# Refining a nanobody against an SHSP domain

The starting design is a 120-residue nanobody that lies across several strands of an SHSP domain-containing protein from fabids. Every structure here is a model, and every gain, loss or tie is computed rather than measured.

Target sequence: MELGWWESAAGNVGPIVGAMDIGESDDAYLFRVSLLGVSRDEKDFSCDIDPDGTVFIKGVTTTGENTVCKHSQIFRMQTRNLCPPGHFSITFQLPGPVDHQQFKGNFGIDGMLEGIVKKRLS

Starting nanobody: QVQLVESGGGLVQAGGSLRLSCAASGSGSDIELMGWYRQAPGKQREVVATSNMKGFNFYADSVKGRFTISRDNDKNTVDLQMNNLKPEDTADYYCRAFIENDDDDIESYWGQGTQVTVSS

Here is the predicted structure of the unmutated complex.
Amino acid sequence: MELGWWESAAGNVGPIVGAMDIGESDDAYLFRVSLLGVSRDEKDFSCDIDPDGTVFIKGVTTTGENTVCKHSQIFRMQTRNLCPPGHFSITFQLPGPVDHQQFKGNFGIDGMLEGIVKKRLS
Amino acid sequence: QVQLVESGGGLVQAGGSLRLSCAASGSGSDIELMGWYRQAPGKQREVVATSNMKGFNFYADSVKGRFTISRDNDKNTVDLQMNNLKPEDTADYYCRAFIENDDDDIESYWGQGTQVTVSS
């Protein structure tokens, strides 16, 4: 039995750019940031972390266009409730200082940026 | 030139309340992140609470449920309502703001601090 619509129905209803959660273990911080509608092209996206634990995310949203060309058709968009196209930045503070050289990040096709960074020992 | 001015510190008995306020002036750009940090004598600075311009508020575990951060983006102010204060909340409290400069770099600025003393 095929359940193809379940895969499409599992997504978010609309764009929430910058909603986030922060987690902490004994030796690391985890953060997850919703970046649905954000270009994952390497030239369009950056995530930087300072040693004091401040995270800087910069990117480009590609939703909210007036027209969309898809499958050799031009669609004039009748609504634009998704995030407008353009540059954005998101800045937030982790609970403490970090070893920014021990950072692992993944920005997946589901629009979730996940980062794990080791705490800096004082 | 960006300036951050804190107010509201003082001496209070345990269980009491204080409200800190910080106003930023001289910024030509939206403020990406504003928040409160504290430093007790002999300790490293630690984050207390922050509010970013997307409405995400963060609280240190030690203050959750007791402190409330609120931000007014029109006035560029951030307030910290501190309830049920404990002696371990005694520290210098600093306002910090992160602001995008003309080169799209984000720089931070600190206030001069306001002292909070909680007596037992």
């Amino acid at each position: 039995m095929e359940l193809g619509w379940w895969e499409s129905a599992a997504g978010n209803v609309g764009p929430i750019v910058g909603a986030m959660d922060i987690g902490e273990s004994d030796d690391a911080y985890l953060f997850r940031v919703s970046l649905l509608g954000v270009s994952r092209d390497e030239k369009d996206f950056s995530c930087d972390i300072d040693p004091d634990g401040t995270v800087f995310i910069k990117g480009v949203t590609t939703t909210g266009e007036n027209t969309v060309c898809k499958h050799s058709q031009i669609f004039r968009m009748q609504t634009r409730n998704l995030c407008p196209p353009g540059h954005f930045s998101i800045t937030f503070q982790l609970p403490g200082p970090v070893d920014h050289q021990q950072f692992k990040g993944n920005f997946g096709i589901d629009g979730m940026l996940e980062g794990i960074v080791k705490k800096r020992l004082s | 030139q960006v300036q951050l001015v804190e107010s509201g510190g003082g001496l209070v008995q345990a269980g009491g309340s204080l409200r800190l306020s910080c106003a930023a002036s001289g910024s030509g750009s939206d403020i990406e992140l504003m928040g409160w940090y504290r430093q007790a004598p002999g300790k490293q600075r630690e984050v207390v609470a922050t509010s970013n311009m997307k409405g995400f508020n963060f609280y240190a575990d030690s203050v959750k449920g007791r402190f409330t951060i609120s931000r007014d983006n029109d006035k560029n102010t951030v307030d910290l309502q501190m309830n049920n204060l404990k002696p371990e909340d005694t520290a210098d409290y600093y306002c910090r703001a992160f602001i995008e400069n003309d080169d799209d770099d984000i720089e931070s600025y600190w206030g001069q601090g306001t002292q909070v003393t909680v007596s037992s």

Numbering runs sequentially along each chain, without an antibody scheme. The nanobody's CDR1 and CDR2 meet the target strand from S89 to Q93, and CDR2 also reaches target M20, I22 and P95. CDR3 covers target D52, T54, F56 and K58, while the framework adds contacts at target Q93 and P95. Both chains have an F56.

Each round changes the nanobody and compares it with the baseline, the best design so far.

## The three loops along the target's strands

Round 1 introduces E32D/F56S, which is predicted to be very harmful. In the baseline, binder E32 hydrogen-bonds to target S89, and binder F56 rests against target M20 and I22. The variant has no reliable placement. A shorter acid may miss the serine, and a small polar residue may leave the hydrophobic patch bare, but the effects cannot be separated.

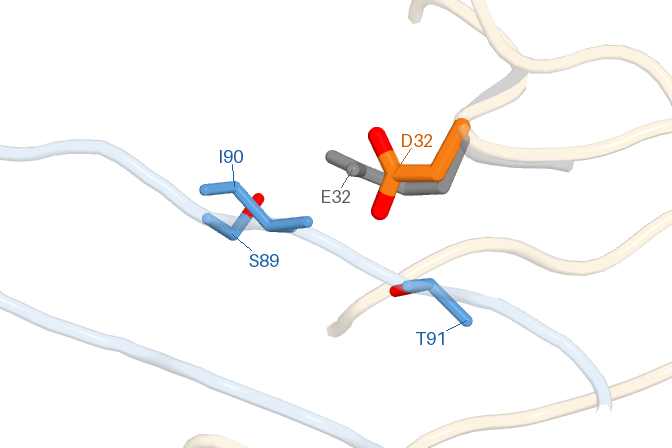
E32D near target S89, I90 and T91, overlaid on the earlier pose, with the old side chain gray, the new one orange and target residues blue. Only one of the repeated predictions is pictured each time, with dashes for its possible hydrogen bonds; some don't hold up in repeat predictions, and the text doesn't count them.

In round 2, E100Q/I106Y is also predicted to be strongly harmful. Binder E100 only grazes target K58 and S89, while I106 lies against target F56 and K58. The variant's position is uncertain. Losing a charge near the lysine could matter, as could crowding by the larger tyrosine.

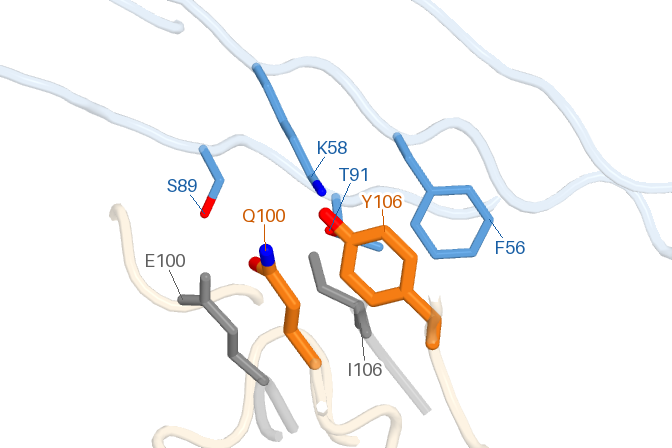
E100Q and I106Y with target F56, K58, S89 and T91.

Round 3 tries E32L alone, and the prediction is harmful. Leucine cannot make glutamate's hydrogen bond to target S89, and no dependable pose emerges to show a replacement contact. That bond may help locate CDR1 in this baseline.

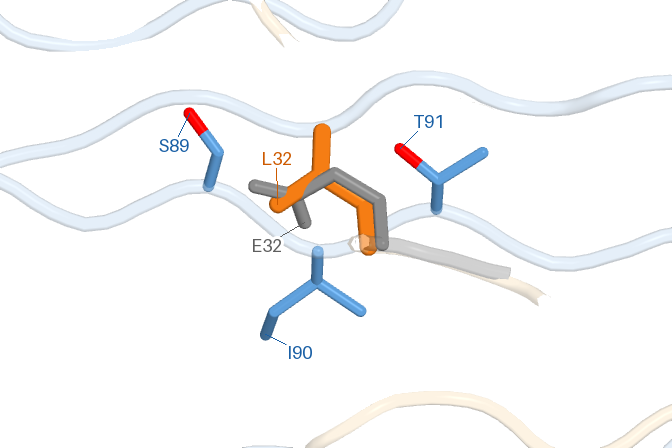
E32L beside target S89, I90 and T91.

E32L/L33R, in round 4, is predicted to be severely harmful. Binder L33 normally nestles against target T91 and F92, where a long, charged arginine seems a poor fit. The pose is again unresolved, but the larger setback than with E32L alone suggests that L33R adds its own cost.

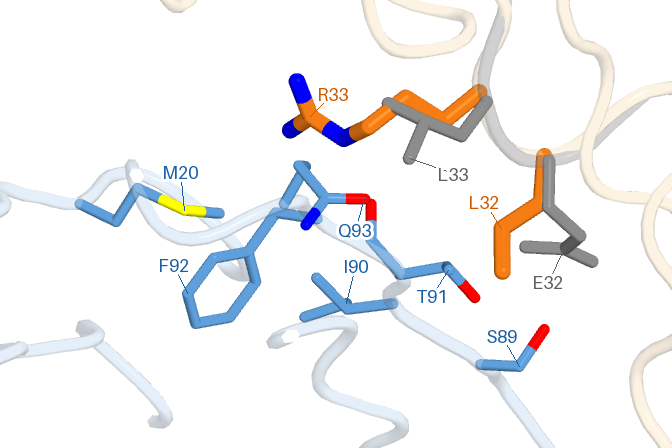
E32L and L33R overlaid on the earlier pose, near target M20 and S89 through Q93.

For round 5, F56L is predicted to be very harmful. Leucine keeps the hydrophobic character but gives up the broad ring that covers target M20 and I22, and the nanobody no longer settles convincingly. Hydrophobicity alone seems insufficient in this setting.

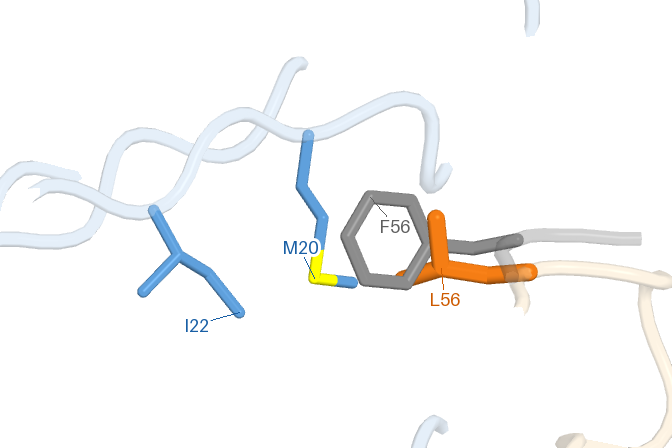
F56L next to target M20 and I22.

Round 6 makes K54Q/D104R, a pair predicted to be helpful. Binder Q54 keeps lysine's contact with target I90 and adds a hydrogen bond to the backbone of target S89. Binder R104 preserves the backbone hydrogen bond to target K58 and now leans against target H87. An amide suits an exposed strand edge, and arginine has the reach for extra contact, so either could contribute. Both changes enter the baseline.

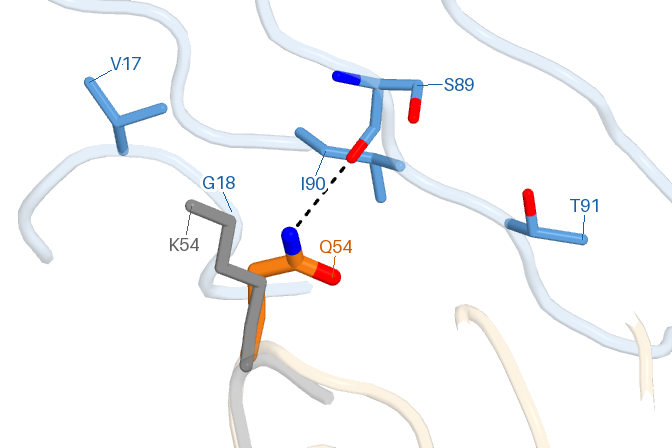
K54Q with target V17, G18, S89, I90 and T91.

## Around target H87 to P95

The change in round 7 is L33F, predicted to be strongly harmful. The ring retains leucine's contacts with target T91 and F92 and reaches Q93, while binder F56 picks up target F92 and binder F58 picks up Q93. However, binder E32 loses its hydrogen bond to target S89, and framework residues Y37 and V47 lose their packing against target Q93 and P95, respectively. The extra bulk appears to shift the interface, so new contacts need not mean a better fit.

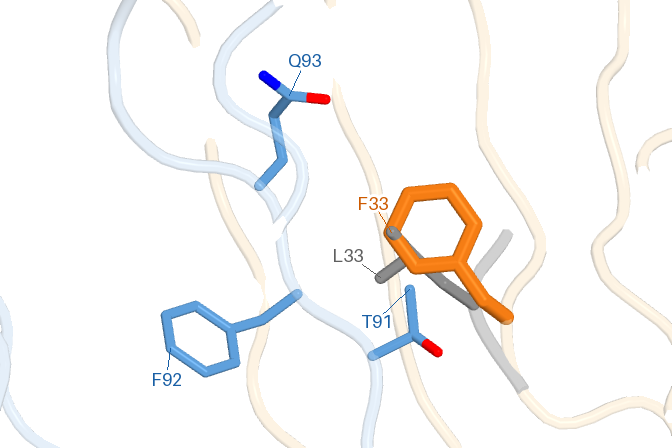
L33F against target T91, F92 and Q93.

Round 8 combines F56G/R104K, with a very harmful predicted effect. Glycine has no side chain to cover target M20 and I22 and makes no lasting contact. Lysine keeps the backbone hydrogen bond to target K58 but loses arginine's contact with H87. Binder E100 gains a hydrogen bond to that histidine, apparently too little to compensate.

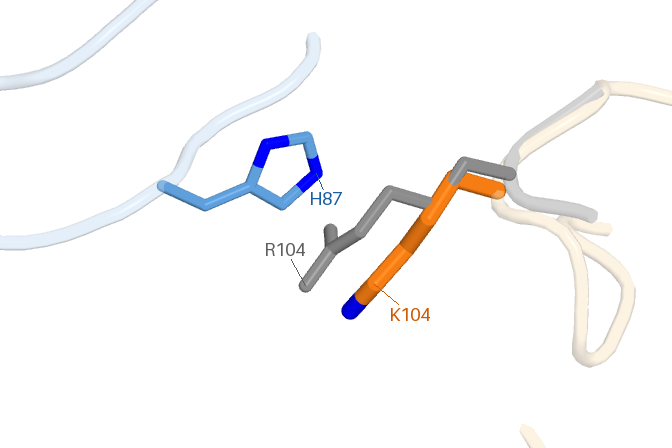
R104K near target H87.

R96M/R104F follows in round 9 and is predicted to be severely harmful. Methionine cannot form binder R96's salt bridge with target D52, and phenylalanine replaces the arginine that lies against target H87. Two positive charges disappear together, and with no trustworthy pose, neither can take the blame alone.

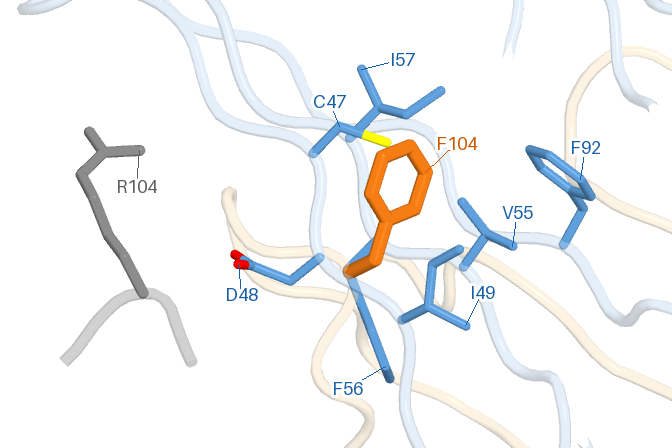
R104F overlaid on the earlier pose, with target C47, D48, I49, V55, F56, I57 and F92.

In round 10, N52T/F58Y is predicted to be harmful. Binder N52 hydrogen-bonds to the backbone of target T91, whereas threonine only brushes T91 and F92. Tyrosine at binder position 58 touches target P95 just as phenylalanine does. The lost hydrogen bond is the visible suspect, though the added hydroxyl may also matter.

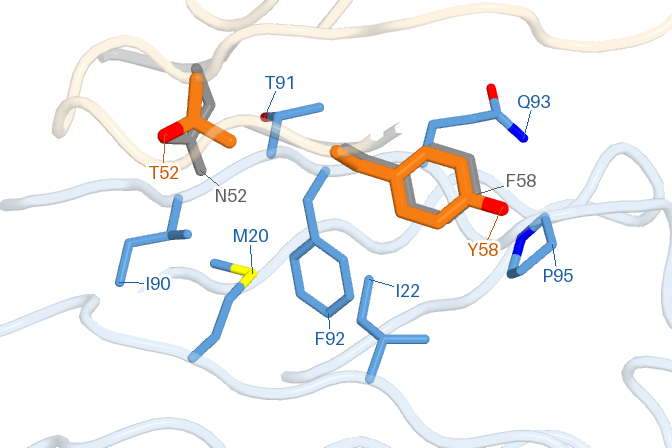
N52T and F58Y with target M20, I22, I90 through Q93, and P95.

Round 11 repeats F56L on the current baseline, where it is predicted to be harmful. This time the leucine can be placed, touching target M20, I22 and F92, but binder Q54 loses its hydrogen bond to the target S89 backbone. The different shape may subtly reposition CDR2.

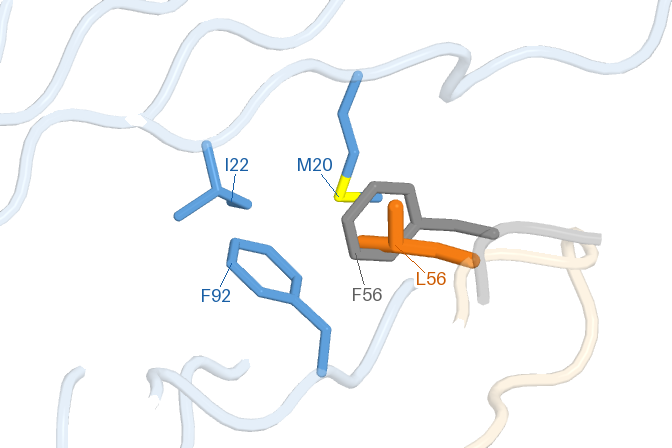
F56L among target M20, I22 and F92.

## The face from target T54 to P95

Round 12 pairs E32L/F98V and is predicted to be helpful. Binder L32 trades the hydrogen bond to target S89 for close contact with S89 and T91. Binder V98 keeps only target T91 from phenylalanine's contacts with T54, F56 and T91. Meanwhile, binder R96 gains hydrogen bonds to target T54 and Q93, and E100 gains one to target S89.

The smaller valine may let CDR3 settle closer, with E100 taking over E32's role. That could explain why L32 is acceptable here despite round 3, although the baseline also differs and F98V is not tested alone. Both changes carry forward.

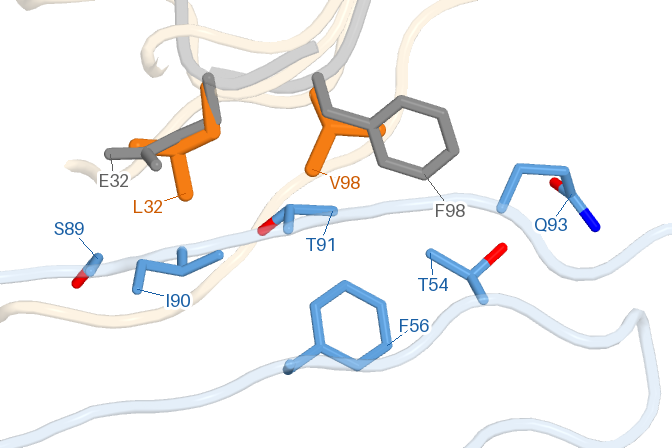
E32L and F98V with target T54, F56, S89, I90, T91 and Q93.

F58V, the change in round 13, is predicted to be helpful. Valine keeps the contact with target P95 and adds Q93, and binder F56 now reaches target D21. A compact side chain may fit beside the proline more easily than a ring. The design improves even though binder Q54 loses its hydrogen bond to target S89 and V98 eases away from target T91, so that bond is not essential. V58 joins the baseline.

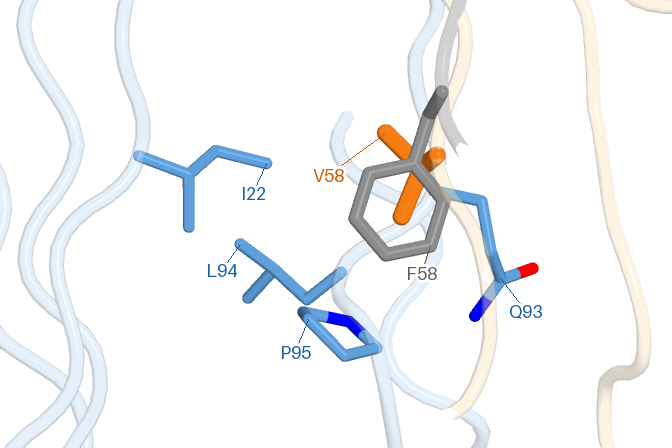
F58V beside target I22, Q93, L94 and P95.

Round 14 introduces F56L/V98H, predicted to be harmless but no improvement. Binder L56 holds target M20 and I22 and exchanges D21 for F92. Histidine lies against target T54, F56 and T91, a surface that valine hardly reaches. Binder Q54 gains contact with target M20, but V58 loses target Q93 and R96 loses its hydrogen bond to target T54. These trades may cancel, with either histidine or the newer baseline making leucine tolerable. The baseline stays.

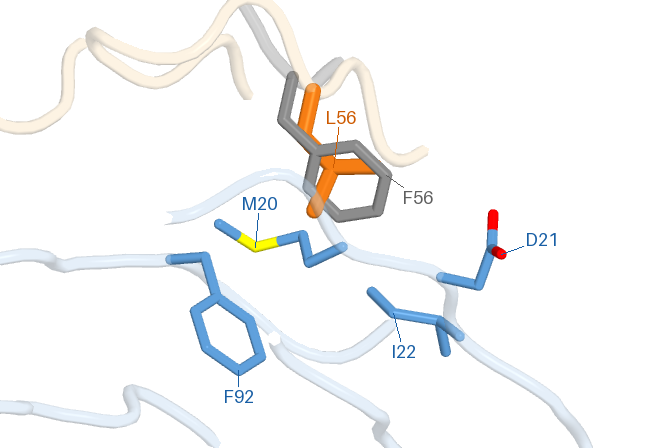
F56L with target M20, D21, I22 and F92.

In round 15, R96Y is predicted to be very harmful. Binder R96 forms a salt bridge with target D52 and a hydrogen bond to T54, and the tyrosine variant has no credible placement. As in round 9, removing this arginine goes with a large loss, suggesting that its charge and reach anchor CDR3.

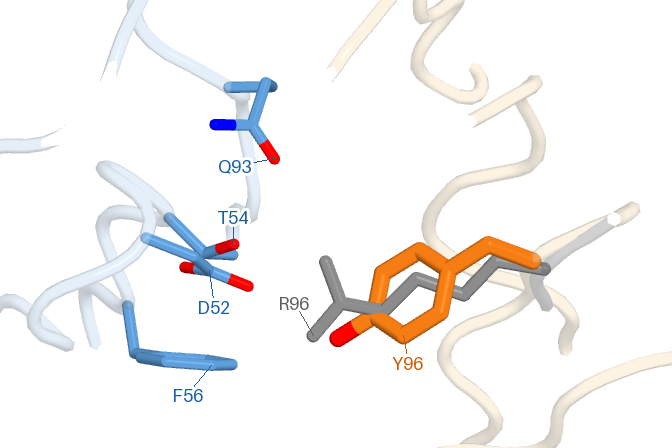
R96Y overlaid on the earlier pose, near target D52, T54, F56 and Q93.

## The resulting interface

The best design comes from round 13 and carries E32L/K54Q/F58V/F98V/D104R. It is predicted to be far better than the start, with a confidently modelled interface.

Final nanobody: QVQLVESGGGLVQAGGSLRLSCAASGSGSDILLMGWYRQAPGKQREVVATSNMQGFNVYADSVKGRFTISRDNDKNTVDLQMNNLKPEDTADYYCRAVIENDDRDIESYWGQGTQVTVSS

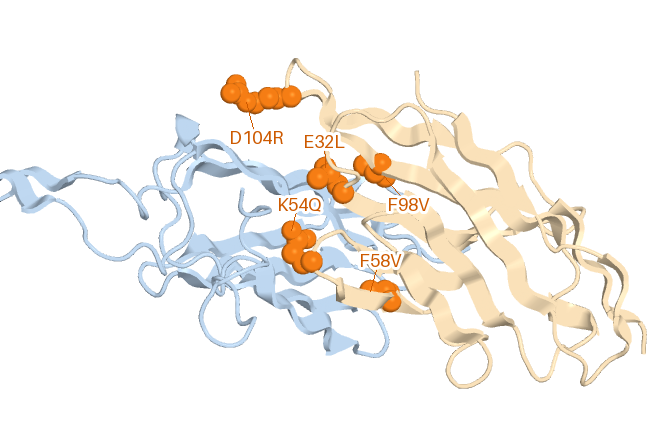
The final complex, with the target pale blue, the binder pale orange and the changed side chains as orange spheres.

## What this target wants

The predictions favor arginine at binder position 96, facing target D52 and T54. Along the target strand from S89 to Q93, they favor leucine at binder 33 and asparagine at 52 for the backbone hydrogen bond, supported by the unchanged Y37, V47 and T50. Phenylalanine is the safest choice at binder 56 for covering target M20 and I22, and compact valine is preferred at 58, beside target P95.

Other preferences come as pairs: binder Q54 with R104, touching target I90 and H87, and binder L32 with V98, accompanied by E100's hydrogen bond to target S89. Binder I106 is worth retaining against target F56 and K58, though it is only changed alongside E100.

The predictions argue against bulk or charge at binder 33, tiny residues at 56 and the loss of R96. Leucine at 32 or 56 calls for caution, because its modelled value depends on the surrounding changes.